The target is the bacterial peptidoglycan-associated lipoprotein Pal.

Target sequence: MLDTVYFDFDQSYIREDQTAALERNLAWMRQNPNAPIRIEGHCDERGTEEYNLALGDRRADAVRSWMIDHGVDASRMQSVSKGEVEPADPGHDESAWAKNRRAEFLVLE

Starting minibinder: RSNMSYEELRELLRELARKGMDAGLDESILYSMMYKVSGEEAEPEDVEEAISEVENSDLPEDKKEELVEILERVLEWVEENGY

Predicted complex (target, then binder):
Amino acid sequence: MLDTVYFDFDQSYIREDQTAALERNLAWMRQNPNAPIRIEGHCDERGTEEYNLALGDRRADAVRSWMIDHGVDASRMQSVSKGEVEPADPGHDESAWAKNRRAEFLVLE
Amino acid sequence: RSNMSYEELRELLRELARKGMDAGLDESILYSMMYKVSGEEAEPEDVEEAISEVENSDLPEDKKEELVEILERVLEWVEENGY
């Protein structure tokens, strides 16, 4: 299973406490070398749609770049932003928003 | 106006946000700027104010020029399609 990576409000840098999740995902991808992956960047609802599309782009790109730096072939990964439109929790408080600020790994096909 | 014209504006606004973030424009400035220049209610004066904010920022001149160029295209759209 591929773990989700979480972000602070309005940030796209990868927190140190999230690197364990990335390392587990890296190990999985090395054990599954033919699996193509989509990395989706997501935001909580605060901000304009265009702002959050760009923030999601940066979140997905940060994760993809981390994997490339750790030896994953760039051709195995695509990054896309979903902005704010696919919340993990549709609530309107910090508990929900913290779950929404994320990058997800999805196995294609 | 046409869906294609508005969609082009949305792509410009996404590009503005991305390049502002990449250049290190102050997060609170960029956040509020996007509200001012986005949507059907944006007026030329709002976009002109955003241009001034970029010009007065601490960014390198080449980054200021990049952001201003995008904002000038947004300004043209607002002037042609605004109230």
């Amino acid at each position: 299973m591929l773990d989700t990576v979480y972000f602070d409000f309005d940030q796209s840098y990868i927190r140190e406490d999230q690197t364990a999740a990335l390392e587990r995902n890296l190990a999985w991808m090395r054990q599954n070398p033919n699996a193509p992956i989509r990395i989706e960047g997501h935001c909580d609802e605060r901000g304009t749609e265009e702002y959050n599309l760009a923030l999601g782009d940066r979140r997905a790109d940060a994760v993809r770049s981390w994997m490339i730096d750790h030896g994953v072939d760039a051709s195995r990964m695509q990054s896309v932003s979903k902005g704010e439109v696919e919340p993990a929790d549709p609530g309107h408080d910090e508990s929900a928003w913290a779950k929404n600020r994320r990058a997800e790994f999805l196995v294609l096909e | 106006r046409s869906n294609m014209s508005y969609e082009e504006l949305r792509e410009l606004l996404r590009e503005l946000a991305r390049k502002g973030m990449d250049a290190g424009l102050d997060e609170s400035i960029l956040y509020s700027m996007m509200y001012k220049v986005s949507g059907e209610e944006a007026e030329p004066e709002d976009v002109e104010e955003a241009i001034s904010e970029v010009e007065n920022s601490d960014l390198p001149e080449d980054k200021k020029e990049e952001l201003v160029e995008i904002l000038e295209r947004v300004l043209e759209w607002v002037e042609e399609n605004g109230y």

All structures and binding effects here are computer predictions, not measurements.

Round 1. Is isoleucine in place of the binder's Tyr31 affinity-enhancing, affinity-reducing or affinity-neutral?

Result: Predicted to be affinity-reducing. On helix 2, Tyr31 lies against target Arg46, Gly47 and Tyr51 and hydrogen-bonds to the Gly47 backbone. Isoleucine keeps only the Tyr51 contact, probably for lack of reach and a hydroxyl. The starting design remains the template, the best so far, on which new mutations are made.

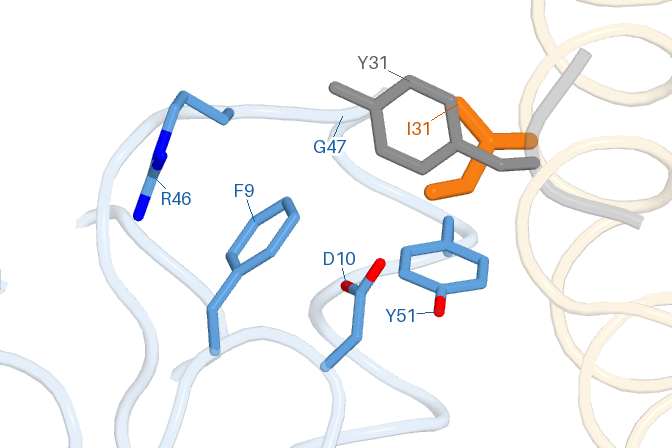
Isoleucine (orange) in place of Tyr31 (gray), with target Arg46, Gly47 and Tyr51 (blue). Only one of the repeated predictions is pictured each time, with dashes for its possible hydrogen bonds; the text counts only contacts that most of the models share.

Round 2. If we introduce serine in place of Ala17, should the binder improve?

Result: No, expect a steep decline. Ala17, on helix 1, rests against target Tyr51, and with serine no reliable complex is predicted. A hydroxyl may be costly to bury beside that ring.

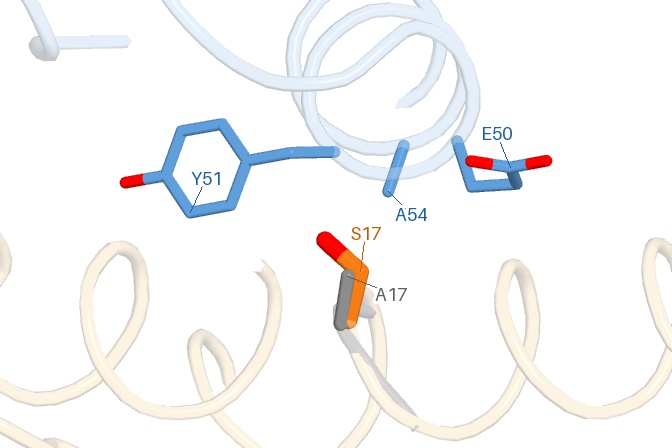
Serine in place of Ala17, overlaid on the template pose, with target Glu50, Tyr51 and Ala54.

Round 3. Does tyrosine in place of Arg14 improve complementarity with the target?

Result: Yes, predicted binding improves. This helix 1 position still contacts target Leu53 and Ala54, while its salt bridge to Asp57 becomes a hydrogen bond. A ring may cover the nonpolar pair better than flexible arginine does. Tyr14 joins the template.

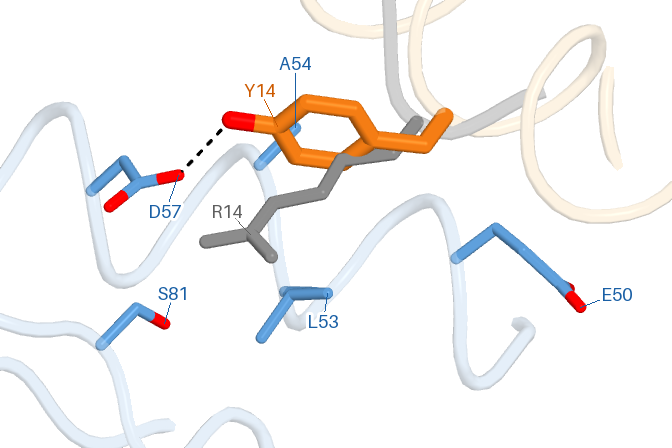
Tyrosine in place of Arg14, with target Leu53, Ala54 and Asp57.

Round 4. Could you say whether asparagines in place of Ser28 and Tyr31, with glutamine in place of Tyr35, are favourable?

Result: No, they are predicted to be unfavourable. Both helix 2 hydrogen bonds to target Gly47 disappear. Asn31 bonds to target Asp10 instead, apparently too little compensation. Gln35 only grazes Pal, as position 28 does before and after.

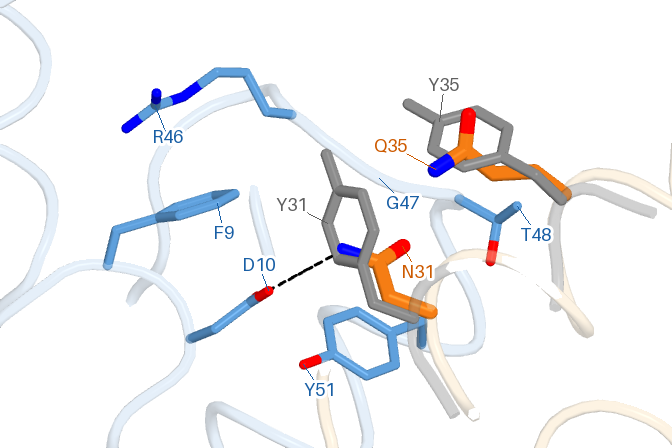
Asparagine and glutamine in place of Tyr31 and Tyr35, with target Asp10, Gly47 and Thr48.

Round 5. How would you categorise lysine in place of Ala17, histidine in place of Arg18 and proline in place of Leu30?

Result: Strongly affinity-reducing in the prediction, with no dependable placement. Ala17 and Leu30 both meet target Tyr51, while Arg18 is marginal. Lysine could crowd the site and proline could distort helix 2, but their effects are not separated.

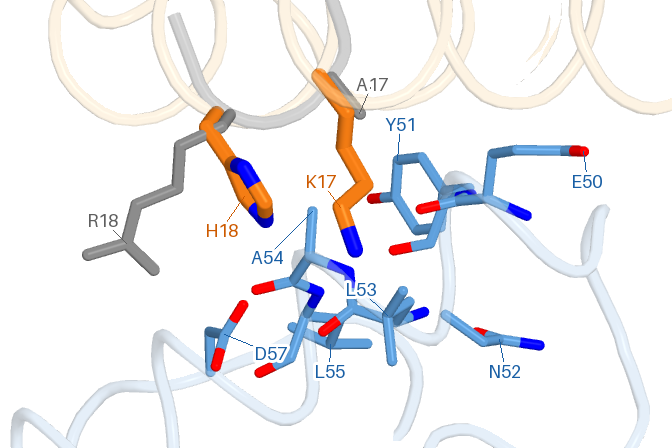
Lysine and histidine in place of Ala17 and Arg18, overlaid on the template pose, with target Tyr51, Ala54 and Asp57.

Round 6. With isoleucine in place of Leu30 and asparagine in place of Tyr31, should we expect improvement?

Result: No, expect a large decline. Both original residues contact target Tyr51, and the variant's binding mode is uncertain. Reshaping one while shrinking the other may leave that ring poorly enclosed.

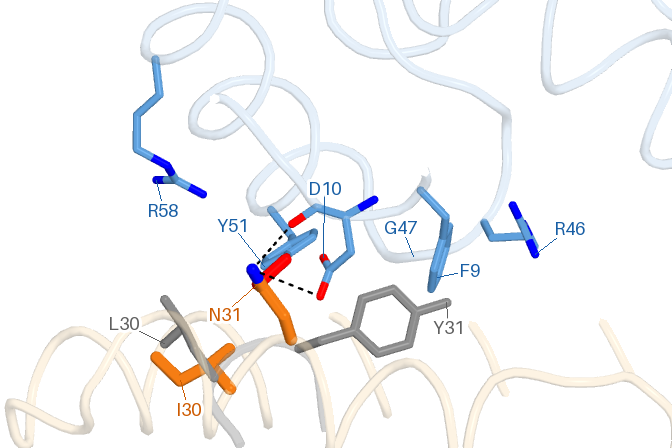
Isoleucine and asparagine in place of Leu30 and Tyr31, with target Gly47 and Tyr51.

Round 7. Do tryptophan in place of Leu30, lysine in place of Tyr31 and threonine in place of Tyr35 improve complementarity?

Result: No, modelled binding worsens sharply, and no convincing complex emerges. Adding bulk beside target Tyr51 while removing both tyrosines that bond to target Gly47 plausibly spoils the fit of helix 2.

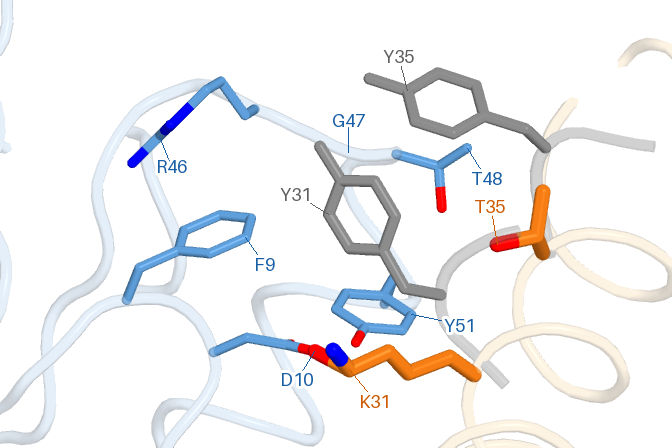
Lysine and threonine in place of Tyr31 and Tyr35, with target Gly47, Thr48 and Tyr51.

Round 8. Would alanine in place of Arg10 and glutamate in place of Tyr31 be favourable?

Result: No, they are computed to be highly unfavourable, leaving the pose unresolved. Arg10, on helix 1, forms salt bridges with target Glu49 and Glu50, which alanine cannot do. Glu31 gives up the ring and may also repel target Asp10.

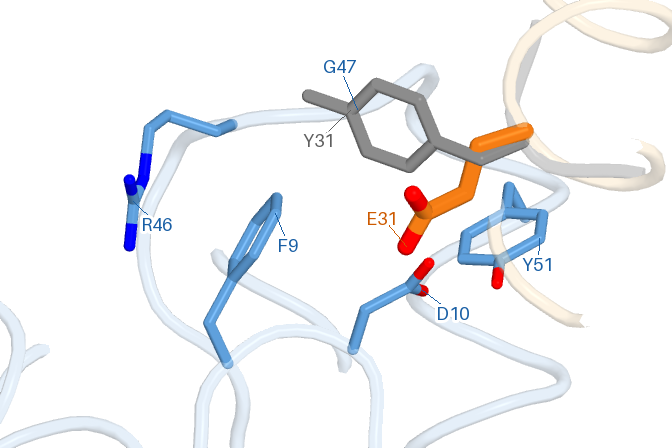
Glutamate in place of Tyr31, overlaid on the template pose, with target Asp10, Arg46 and Tyr51.

Round 9. Which category fits tyrosine in place of Met21, glycine in place of Glu27 and histidine in place of Ser38?

Result: Predicted to be strongly affinity-reducing, without a trustworthy complex. Met21, on helix 1, nestles among target Tyr51, Ala54, Leu55 and Arg58, whereas Glu27 and the loop residue Ser38 only skim Pal. A buried tyrosine hydroxyl, or glycine loosening helix 2, could be responsible.

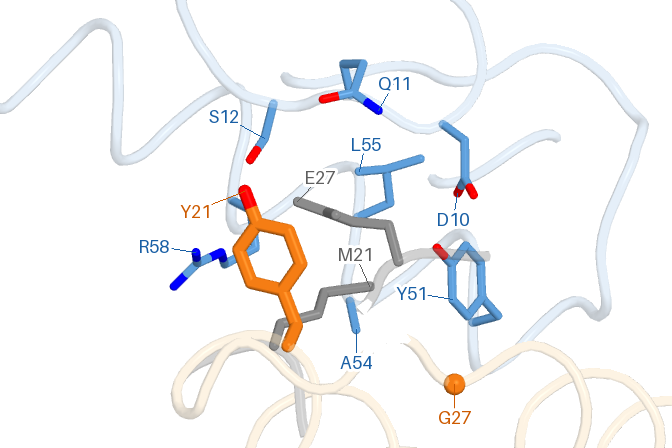
Tyrosine and glycine in place of Met21 and Glu27, overlaid on the template pose, with target Asp10, Tyr51 and Leu55.

Round 10. Should glutamine in place of Asp22, asparagine in place of Met34 and serine in place of Tyr35 improve the binder?

Result: No, expect a major decline. In the template, Asp22 pairs with target Arg58, Met34 meets target Tyr51, and Tyr35 covers target Gly47 and Thr48. The variant cannot be placed reliably, perhaps because it sheds a charge and nonpolar surface together.

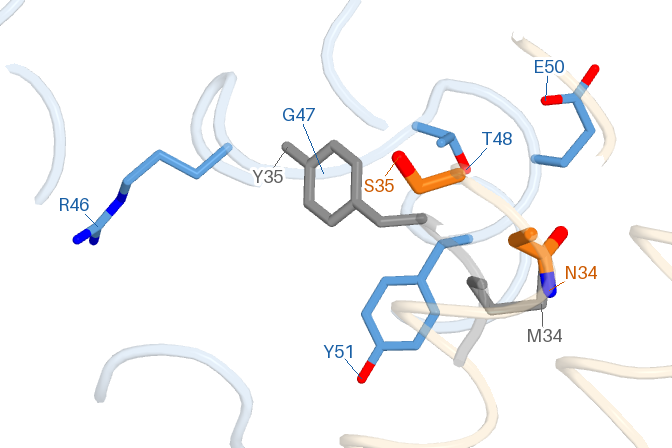
Asparagine and serine in place of Met34 and Tyr35, with target Gly47, Thr48 and Tyr51.

Round 11. Do tryptophan in place of Tyr14 and glutamate in place of Arg18 improve the fit to Pal?

Result: No, predicted binding worsens greatly, and the bound arrangement is unclear. Tryptophan is bulkier than Tyr14 and may not preserve its hydrogen bond to target Asp57. Glu18 could meanwhile repel that aspartate, which Arg18 brushes.

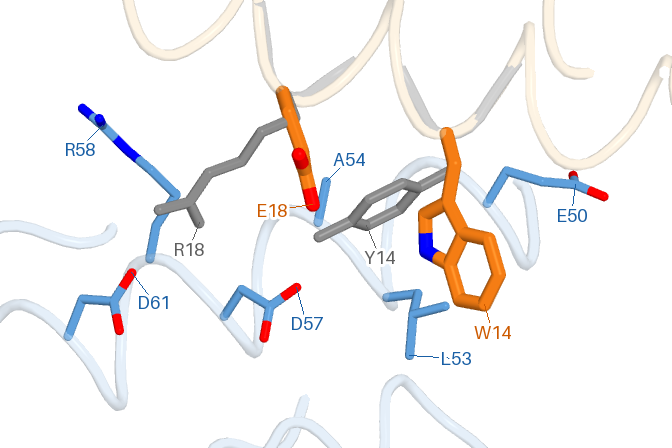
Tryptophan and glutamate in place of Tyr14 and Arg18, overlaid on the template pose, with target Leu53, Asp57 and Asp61.

Round 12. Could you say whether phenylalanine in place of Met21 and glutamate in place of Asp22 are favourable?

Result: Yes, they are predicted to be favourable. Phe21 keeps methionine's contacts with target Tyr51, Ala54, Leu55 and Arg58, while Glu22 trades the Arg58 salt bridge for a glancing contact. The ring may fill this largely nonpolar patch better, though this round does not isolate it. Both mutations enter the template.

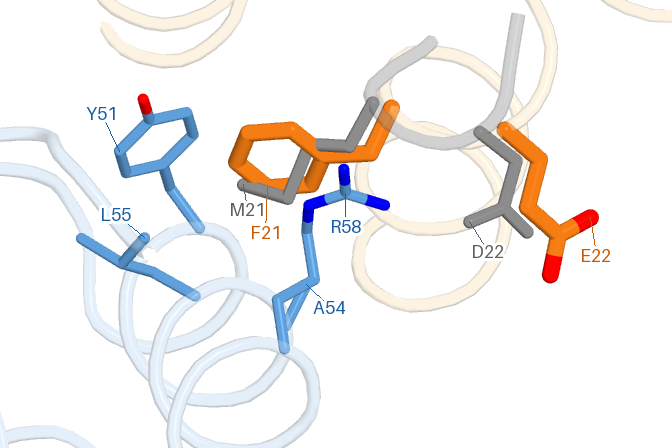
Phenylalanine and glutamate in place of Met21 and Asp22, with target Tyr51, Leu55 and Arg58.

Round 13. How would you categorise lysine in place of Phe21 with tryptophan in place of Leu30?

Result: Strongly affinity-reducing by computation, with no credible pose. Both positions touch target Tyr51 in the template. Lysine probably puts charge into nonpolar surroundings, and tryptophan may be too large.

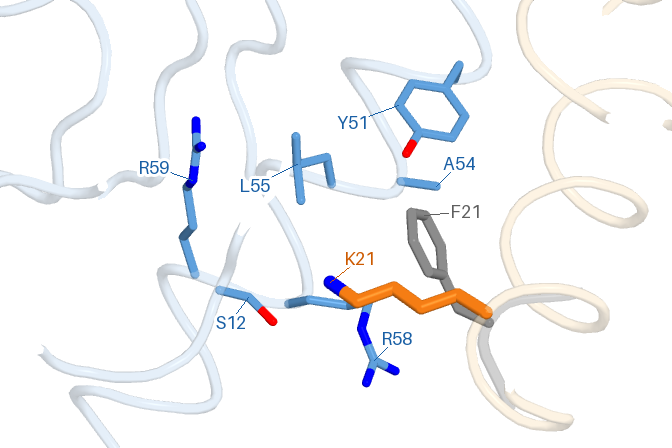
Lysine in place of Phe21, overlaid on the template pose, with target Tyr51, Leu55 and Arg58.

Round 14. If we introduce arginine in place of Glu40, should we expect improvement?

Result: No, expect a severe decline, with the complex no longer reliably modelled. Glu40 lies in a binder loop and has no consistent contact with Pal, so the contacts do not explain the cost of reversing its charge.

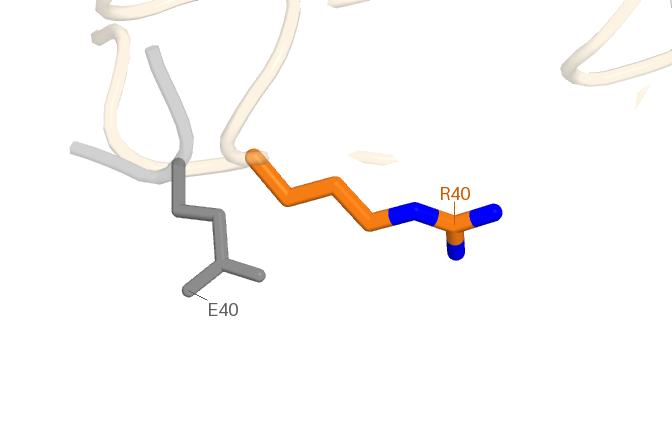
Arginine in place of Glu40, overlaid on the template pose, with no target residue near enough to draw.

Round 15. Do histidine in place of Glu27, valine in place of Ile29 and threonine in place of Tyr35 improve complementarity?

Result: Yes, modelled binding improves. Where Glu27 hardly reaches Pal, His27 hydrogen-bonds to the backbone of target Asp10 and makes a backbone hydrogen bond with target Tyr51. Position 29 stays off the interface, Thr35 loses the bond to target Gly47, and Met34 gains contact with target Glu50. The new bonds and the removal of negative charge near Asp10 may outweigh the loss, but no mutation is tested alone. All three pass into the template.

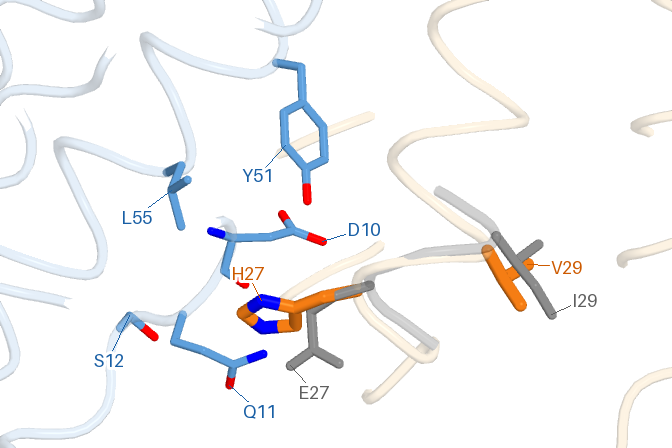
Histidine and valine in place of Glu27 and Ile29, with target Asp10, Gln11 and Tyr51.

Round 16. Would phenylalanine in place of Leu13, serine in place of Ala17 and glutamate in place of Leu30 be favourable?

Result: No, they are predicted to be very unfavourable, with no settled pose. Leu13 leans on target Glu50, and Leu30 on target Tyr51. Ser17 is damaging by itself in round 2, and a charge beside Tyr51 may add to the harm.

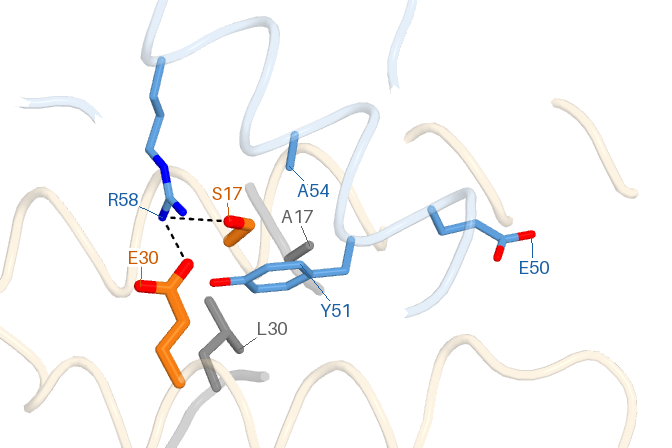
Serine and glutamate in place of Ala17 and Leu30, with target Glu50, Tyr51 and Ala54.

Round 17. Is methionine in place of Phe21 affinity-enhancing, affinity-reducing or affinity-neutral?

Result: Predicted to be strongly affinity-reducing. Methionine still reaches target Tyr51, Ala54, Leu55 and Arg58, so the contact partners alone do not explain the drop. This reversal isolates the value of Phe21 in the current template, where its broad, rigid ring presumably fits more snugly.

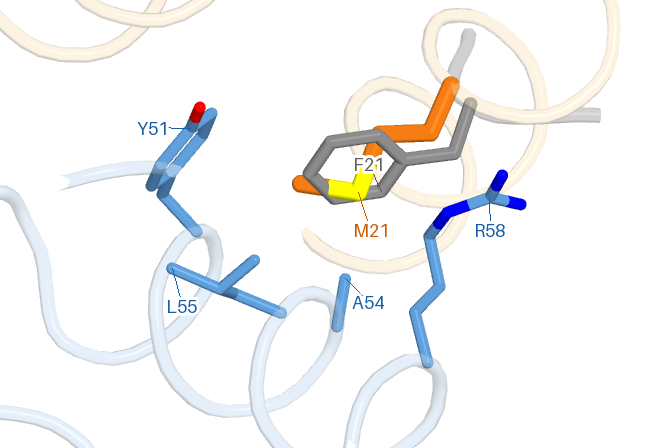
Methionine in place of Phe21, with target Tyr51, Ala54, Leu55 and Arg58.

Round 18. With isoleucine in place of Phe21, should the binder improve?

Result: No, expect a large decline, and no dependable complex. Isoleucine is nonpolar but short and branched, and probably cannot span the patch from target Tyr51 to Arg58 as phenylalanine does.

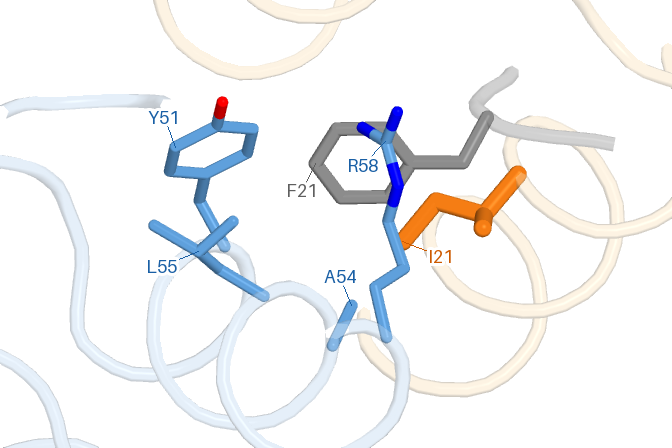
Isoleucine in place of Phe21, with target Tyr51, Ala54, Leu55 and Arg58.

The best design overall is the template from round 15, carrying Tyr14, Phe21, Glu22, His27, Val29 and Thr35. It is predicted to bind far better than the start, and its interface is confidently modelled.

Final sequence: RSNMSYEELRELLYELARKGFEAGLDHSVLYSMMTKVSGEEAEPEDVEEAISEVENSDLPEDKKEELVEILERVLEWVEENGY

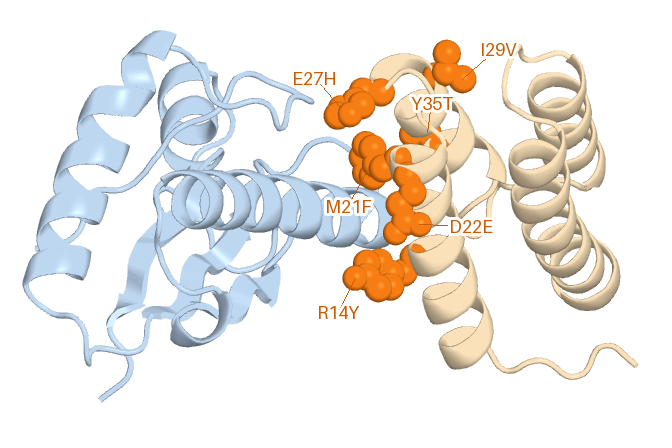
The final complex, with Pal pale blue, the binder pale orange and side chains that differ from the start as orange spheres.

Against Pal, the predictions favour surrounding target Tyr51 with nonpolar and aromatic side chains from two helices: Phe21, Leu30, Tyr31 and Met34. Single mutations support phenylalanine at binder position 21, a small alanine at 17, and tyrosines at 14 and 31, which combine ring contacts with hydrogen bonds to target Asp57 and Gly47 respectively. Around this core, with less direct evidence, Arg10 pairs with target Glu49 and Glu50, Leu13 rests on that same Glu50, and His27 bonds to the backbone of target Asp10. The binder's Tyr35 and its Asp22 salt bridge can be given up alongside other changes.

The predictions disfavour serine at 17, smaller nonpolar residues at 21, losing the tyrosine at 31 and, for unexplained reasons, arginine at 40. Charge at 21 or 30, and proline or tryptophan at 30, also look best avoided, although these appear only in combinations.